# Side-chain chemistry at a nanobody interface with MutT

A binder at this site must negotiate a surface where acidic and basic side chains lie among aromatic rings and aliphatic patches. Covering nonpolar surface is generally favorable, whereas stripping water from a charge carries a cost that new interactions must repay. The target is the 8-oxo-dGTP pyrophosphatase MutT, a NUDIX enzyme from Actinomycetes, and the binder is a 120-residue nanobody. All structures and effects on binding are computational predictions rather than measurements.

Target sequence: MTETPTDETPTELRTAVRVLPIDGDGRVLLLHGFDPARPAEPYWFTVGGGLEPGETPAEAAVRELAEEVGLAATPDRLVGPLAEATIEFWFDSVRYLQQQTYYAVRVAPDPITFAGQDAIEHASIDAYAWFSAAELAGTTDPVYPDDLADLLARAVAALA

Starting nanobody: QVQLQESGGGSVQAGGSLRLSCVASGSTSRIDAMDWYRQAPGKQRELVAGILNDGRTNYGDFVKGRFTISRDNAKNTVYLQMDSLKPEDTAVYYCAARESFGPYGSDRYWGHGTQVTVSS

Computed backbone of the complex, before any changes:
């Protein structure tokens, strides 16, 4: 039989990490992408993803940097948590609560590469860019999180 | 819960070929993509190839046309055809499945791995 569609429907818990790579000019690297099912609704967002079993958030952040954008770091170079957020969403009739934590890291001017992205990422991420706080205010596509300019200021301060 | 089982690993001389298989079982209706990774001792895990449910594929740069990922009519099975194998392809090869939640991220499930050894 199908799932129970009541207010007692189980809530699934997920944990994710987000990373703000910061260049020498204090700009943050963002990815541009979309849900493959809705390619006309793109957005800018932070590097990150879910934790794997046995990972600390810092370890997951380092892994996501390497996999998504080809940047190297070590956990001890991360600053954070800069922020924590809980987001709620419904997907496939299941309610999710996702806790996510933001870190930052100063990165060298190494080339960005998508070569380590998996099939979903490769299909759904089509660009990257470096943004100053001023440039974030001028974007045409939505930028997530909504308070990214504040997070960027905190990241630059913590890395100084 | 999704369980992944790899098979087809083994030893081969350089220039040879192997075909890896990965069978997914359990709650597989939510799998959006399947990927092959590899990890050699002392090295970081790296993407080899991936395939979406709609058949789109991608490959790591080191593959250079030597490997082909495919999905067959026996649902929830993906293959990695590896041709022109080199000693540097020696690694444990892992199957992974990805469940996407759109803008909310995704989850990844891992198989146990299968050893591929390429001798000179």
């Amino acid at each position: 039989m199908t799932e129970t569609p009541t207010d007692e429907t189980p809530t699934e818990l997920r944990t994710a990490v987000r990373v703000l790579p910061i260049d020498g000019d204090g700009r943050v690297l963002l990815l541009h992408g979309f849900d493959p099912a809705r390619p006309a609704e793109p957005y800018w967002f932070t590097v990150g993803g879910g934790l794997e079993p046995g990972e600390t958030p810092a370890e997951a952040a380092v892994r996501e940097l390497a996999e998504e954008v080809g940047l190297a770091a070590t956990p001890d170079r991360l600053v954070g948590p800069l922020a924590e957020a809980t987001i709620e969403f419904w997907f496939d009739s299941v309610r999710y609560l996702q806790q996510q934590t933001y870190y930052a890291v100063r990165v060298a001017p190494d080339p960005i590469t998508f070569a380590g992205q998996d099939a979903i990422e490769h299909a759904s991420i089509d660009a990257y860019a470096w943004f100053s706080a001023a440039e974030l205010a001028g974007t045409t596509d939505p930028v997530y999180p909504d308070d990214l300019a504040d997070l960027l200021a905190r990241a630059v301060a913590a890395l100084a | 819960q999704v369980q992944l089982q790899e098979s087809g690993g083994g030893s081969v001389q350089a220039g040879g070929s192997l075909r890896l298989s990965c069978v997914a079982s359990g709650s597989t209706s939510r799998i959006d993509a399947m990927d092959w990774y590899r990890q050699a001792p002392g090295k970081q895990r790296e993407l080899v190839a991936g395939i979406l449910n709609d058949g789109r594929t991608n490959y790591g740069d080191f593959v250079k046309g030597r490997f082909t990922i495919s999905r067959d009519n026996a649902k929830n099975t993906v293959y990695l055809q590896m041709d022109s194998l080199k000693p540097e392809d020696t690694a444990v090869y892992y199957c992974a499945a990805r469940e996407s939640f759109g803008p909310y991220g995704s989850d990844r499930y891992w198989g146990h791995g299968t050893q591929v050894t390429v001798s000179s």

Residues are numbered sequentially along each chain, without an antibody numbering scheme. Each design is made from, and compared with, the best so far, called the incumbent.

1. D107F replaces a CDR3 aspartate that forms a salt bridge with target R14. The predicted effect on binding is essentially nil, and the incumbent stays. The phenylalanine lies against target R14, T15 and G50, while binder S106 gains a backbone hydrogen bond to G50. These contacts may offset the lost charge pairing.

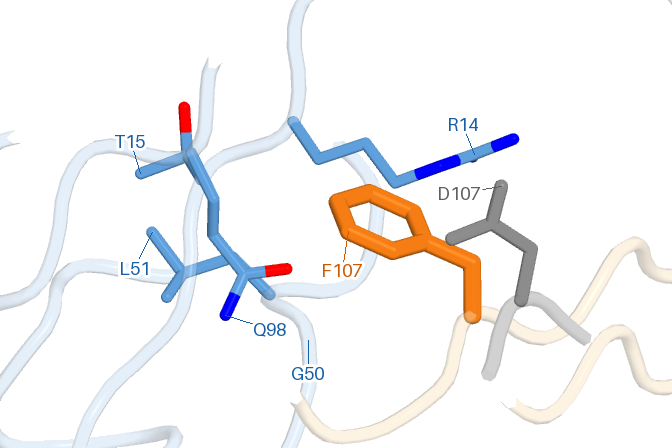
D107F beside target R14, T15 and G50, with the old side chain gray, the new one orange and target residues blue. Only one of the repeated predictions is pictured each time, with dashes for its possible hydrogen bonds; only those that persist from model to model count as bonds in the text.

2. R108E reverses a CDR3 charge that pairs with target E52, E67 and D118 and sits near R63. Owing to this mutation, the complex is predicted to weaken, and R108 is kept. The glutamate cannot be placed reliably, but repulsion from the surrounding carboxylates is a likely cause.

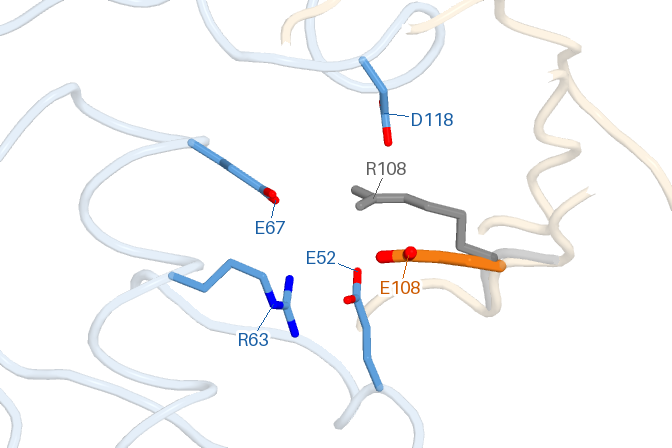
R108E with target E52, R63, E67 and D118.

3. Y104F removes the hydroxyl from a CDR3 tyrosine that rests on target F89 and hydrogen-bonds through its backbone to R14 and Q98. The computed verdict is an improved binder, which becomes the incumbent. F104 keeps those contacts, adding packing against target I87 and a backbone hydrogen bond to R18. The plain ring may settle better into this nonpolar patch, at least in the present loop.

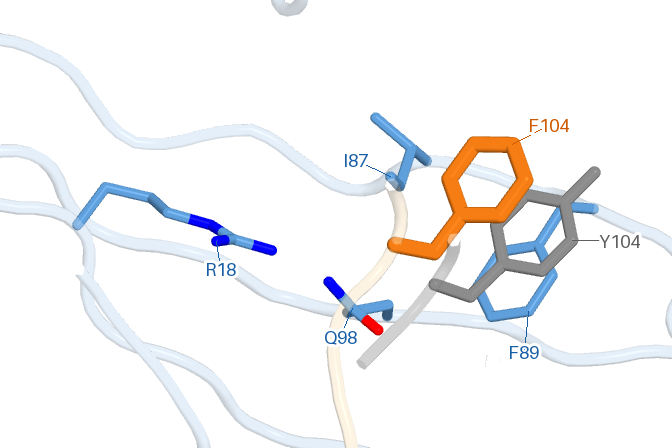
Y104F with target R18, I87, F89 and Q98.

4. L52G deletes a CDR2 side chain that covers the target's helical residues A119, I120 and A123. In this variant, the binder's predicted hold is far weaker, so L52 remains. No dependable pose emerges; glycine presumably leaves the hydrophobic patch uncovered and loosens the loop.

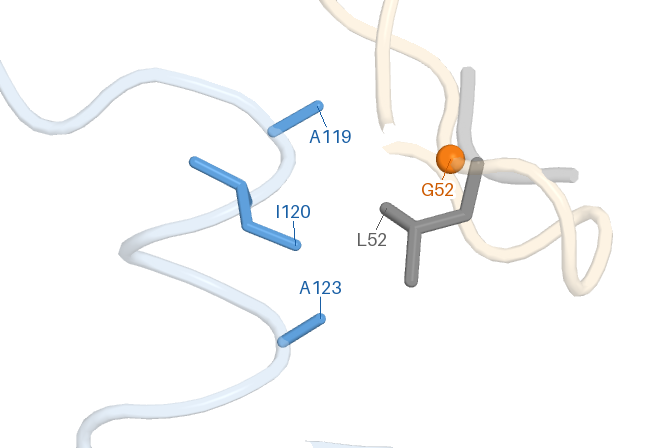
L52G with target A119, I120 and A123.

5. D35Q, N58Q and F101M come together. Binder D35, in CDR1, hydrogen-bonds to the backbone of target A119, close to the like-charged D118. N58, in CDR2, bonds to the backbone of target Q117 and touches A119 and H122, while F101, in CDR3, nestles among target R14, F89, F91 and Y96. The binding prediction is a large loss, and none is retained. The geometry is uncertain and no single mutation can be blamed, although longer polar side chains could misalign the hydrogen bonds.

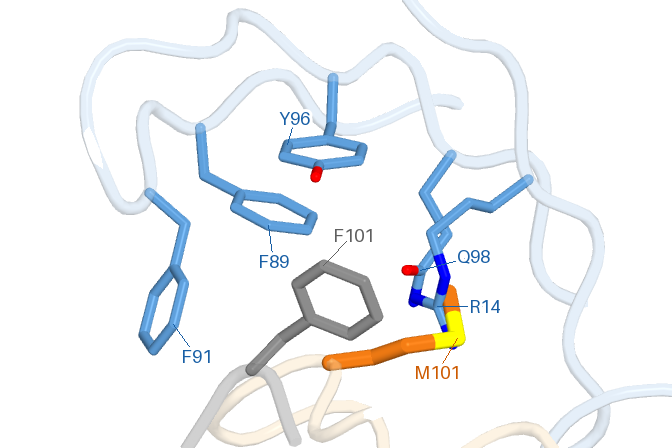
F101M, overlaid on the incumbent's pose, with target R14, F89, F91 and Y96.

6. F104G removes the ring lying on target I87 and F89, at a position whose backbone bonds to R14, R18 and Q98. With this mutation, the modelled complex weakens greatly, and F104 stays. The variant has no reliable pose. Glycine can still make backbone hydrogen bonds, so the ring probably supplies both packing and the restraint that aligns them.

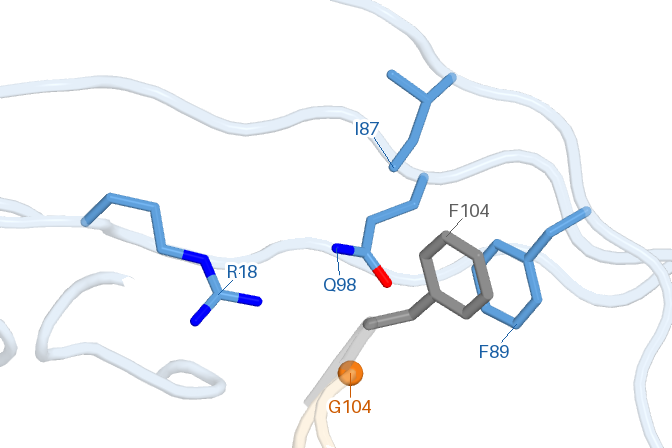
F104G, overlaid on the incumbent's pose, with target R18, I87, F89 and Q98.

7. S100Y enlarges a CDR3 serine that only grazes target F91 and I120. The verdict is better predicted binding, making this the incumbent. The tyrosine contacts target D35, P36, I120 and S124, and hydrogen-bonds to Y43 and the backbone of F34. Binder S106 also gains a backbone bond to target G50. The ring appears to fill space that serine leaves empty.

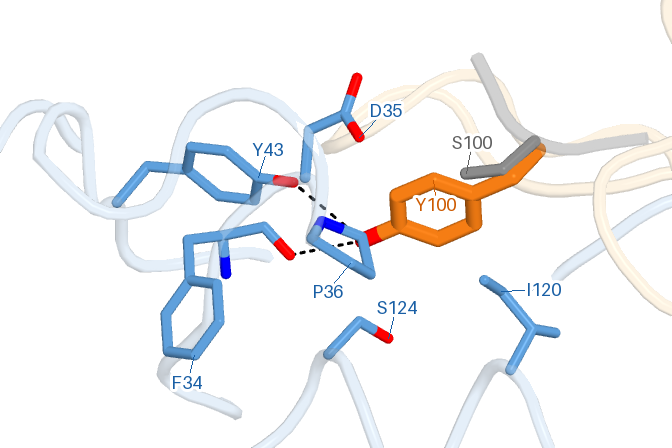
S100Y with target F34, D35, P36, Y43, I120 and S124.

8. F101S puts a small polar residue in place of the ring that meets target R14, F89, F91 and Y96. The variant's hold is expected to be much weaker, and it is set aside. Its contacts cannot be assigned with confidence, but serine probably lacks the nonpolar bulk that this aromatic cluster favors.

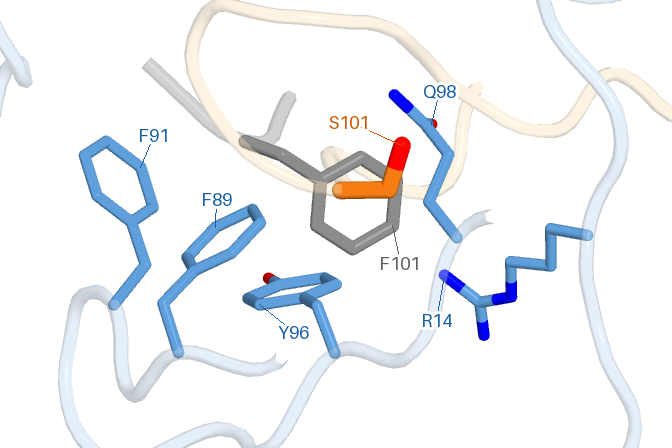
F101S with target R14, F89, F91 and Y96.

9. P103W replaces a CDR3 proline that touches target Y43 and Y144 and bonds through its backbone to R18. The computed call is a gain in binding, and the mutation is carried forward. Tryptophan preserves these contacts, reaches target F45 and P145, and adds a backbone hydrogen bond to Y43. Its broad ring plausibly outweighs the accompanying losses: binder Y100 no longer bonds to target Y43, and binder F104 leaves target Y144.

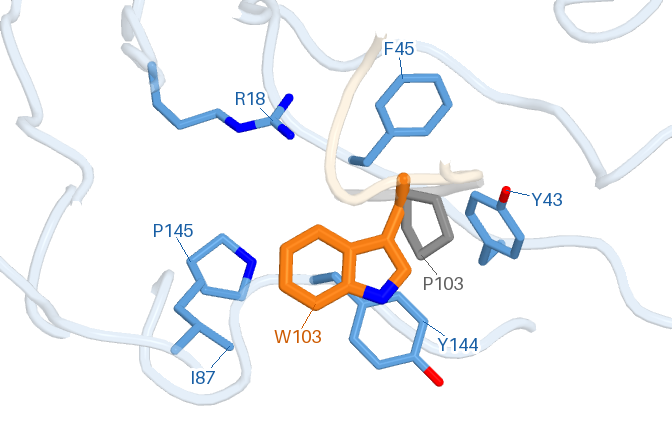
P103W with target R18, Y43, F45, Y144 and P145.

10. R56M neutralizes a CDR2 arginine in only glancing contact with target P36 and A123. As a result, the complex is predicted to weaken sharply, so R56 is retained. Methionine rests against target A123, and the salt bridge between binder R30 and target E12 disappears. The local contacts do not explain so large a loss.

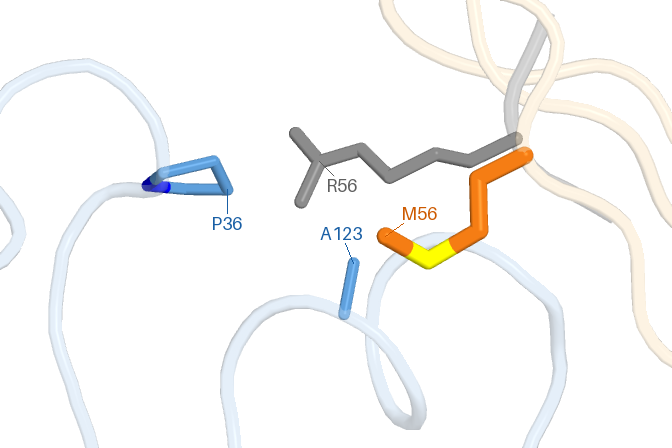
R56M with target P36 and A123.

11. R98K, Y100F and F101L alter CDR3 together. R98 pairs with target D118 and E121 and leans on I120; Y100 bonds to the target's F34 backbone and contacts its D35, P36, I120 and S124; F101 meets target R14, F89, F91 and Y96. The modelled verdict is an improved binder, and all three enter the incumbent. K98 keeps the salt bridges, F100 loses the hydrogen bond but gains target F91, and L101 gives up only F89. Preserving charge and hydrophobicity may allow the loop to repack, although no mutation can be credited alone.

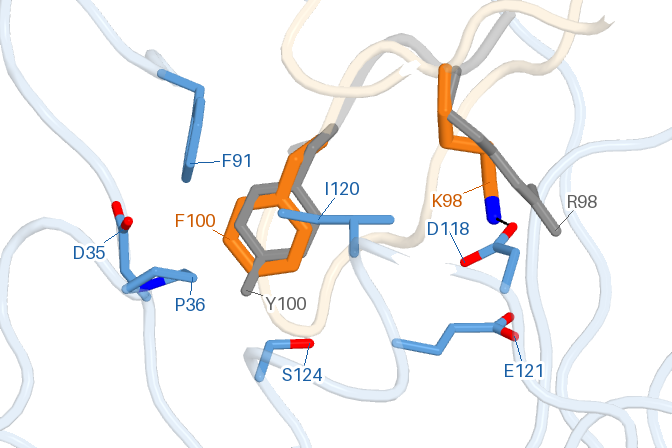
Y100F and R98K with target D35, P36, F91, D118, I120 and E121.

12. R30K, K98L and D107L each change a residue in a salt bridge. R30, in CDR1, pairs with target E12 and hydrogen-bonds to Y96; K98 pairs with target D118 and E121; D107 pairs with target R14. The binder's computed hold is far weaker, and the incumbent stands. No trustworthy pose is available. Since position 107 earlier tolerates phenylalanine, lost charge at 98 is a reasonable suspect, but the effects are not separated.

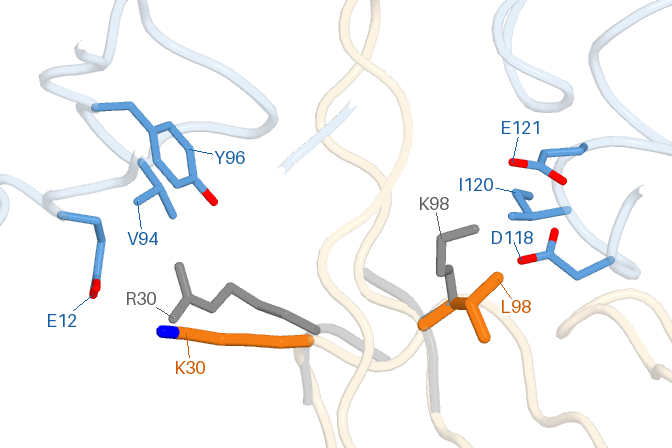
K98L and R30K, overlaid on the incumbent's pose, with target E12, Y96, D118 and E121.

13. F104Y restores the hydroxyl to the ring seated on target I87 and F89. The binding prediction shows no appreciable change, and F104 is kept. Tyrosine retains the packing and backbone bonds, adding one to target R18. Phenylalanine's earlier advantage therefore seems to depend on the surrounding loop, which has since changed.

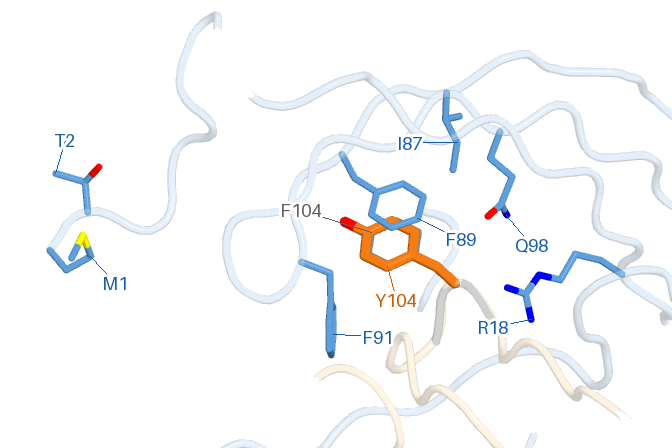
F104Y with target R18, I87, F89 and Q98.

14. G105W introduces a bulky ring at a CDR3 glycine that lightly brushes target R14, R18 and G49. Owing to this mutation, the modelled complex weakens greatly, and glycine remains. Tryptophan contacts target R14, A16, G49, G50 and Q98, but binder L52 loses target A123 and binder N58 loses target A119. Accommodating the ring may shift the nanobody at the expense of CDR2.

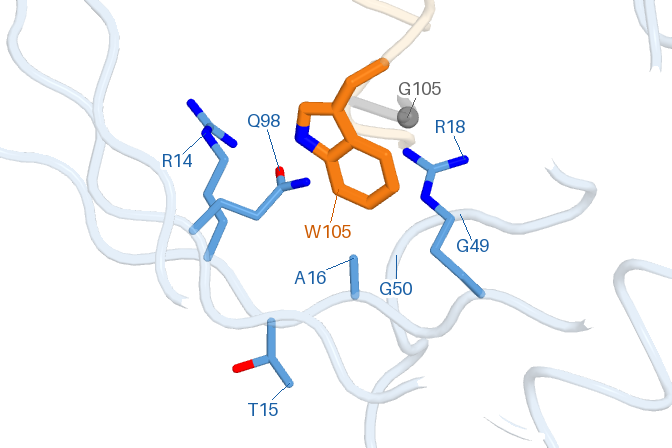
G105W with target R14, A16, G49, G50 and Q98.

15. L52K places a charge where leucine covers target A119, I120 and A123. The predicted verdict is a severely impaired binder, and L52 stays. Lysine's placement is unresolved, but together with L52G the result suggests that this patch needs a side chain that is both substantial and nonpolar.

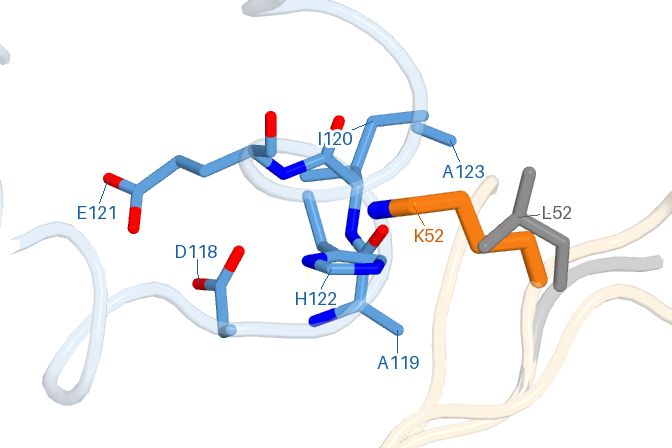
L52K, overlaid on the incumbent's pose, with target A119, I120 and A123.

The best design overall is design 11, which differs from the start by R98K, S100F, F101L, P103W and Y104F. It is predicted to bind far better than the starting nanobody, and its interface is modelled with confidence.

Final nanobody: QVQLQESGGGSVQAGGSLRLSCVASGSTSRIDAMDWYRQAPGKQRELVAGILNDGRTNYGDFVKGRFTISRDNAKNTVYLQMDSLKPEDTAVYYCAAKEFLGWFGSDRYWGHGTQVTVSS

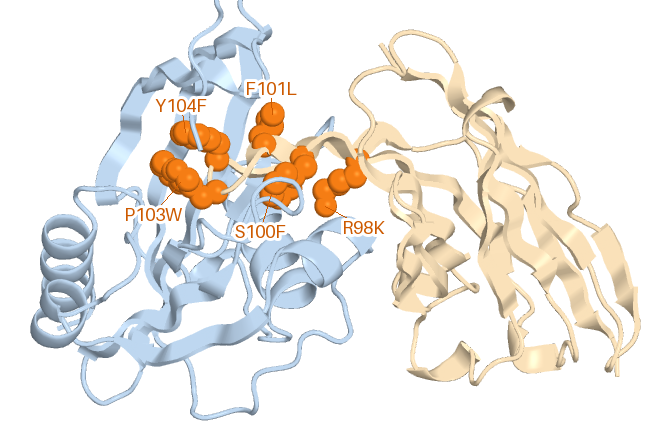
The final complex, with the target pale blue, the binder pale orange and side chains that differ from the start as orange spheres.

The predictions favor a CDR3 that combines hydrophobic bulk with complementary charge. They prefer an aromatic ring at 100 against target P36 and I120, leucine or phenylalanine at 101 against target F91 and Y96, tryptophan at 103 against target Y43, F45, Y144 and P145, and phenylalanine or tyrosine at 104 against target I87 and F89. Lysine or arginine at 98 suits target D118 and E121, as arginine at 108 suits target E52 and E67. Position 107 appears more permissive. Outside CDR3, the predictions favor keeping binder L52 on the target helix and retaining R56; support for binder R30, D35 and N58 is weaker because they change only in combinations. The changes to avoid are shrinking 52, 101 or 104, charging 52, reversing the charge at 108, placing methionine at 56, and adding a bulky ring at 105.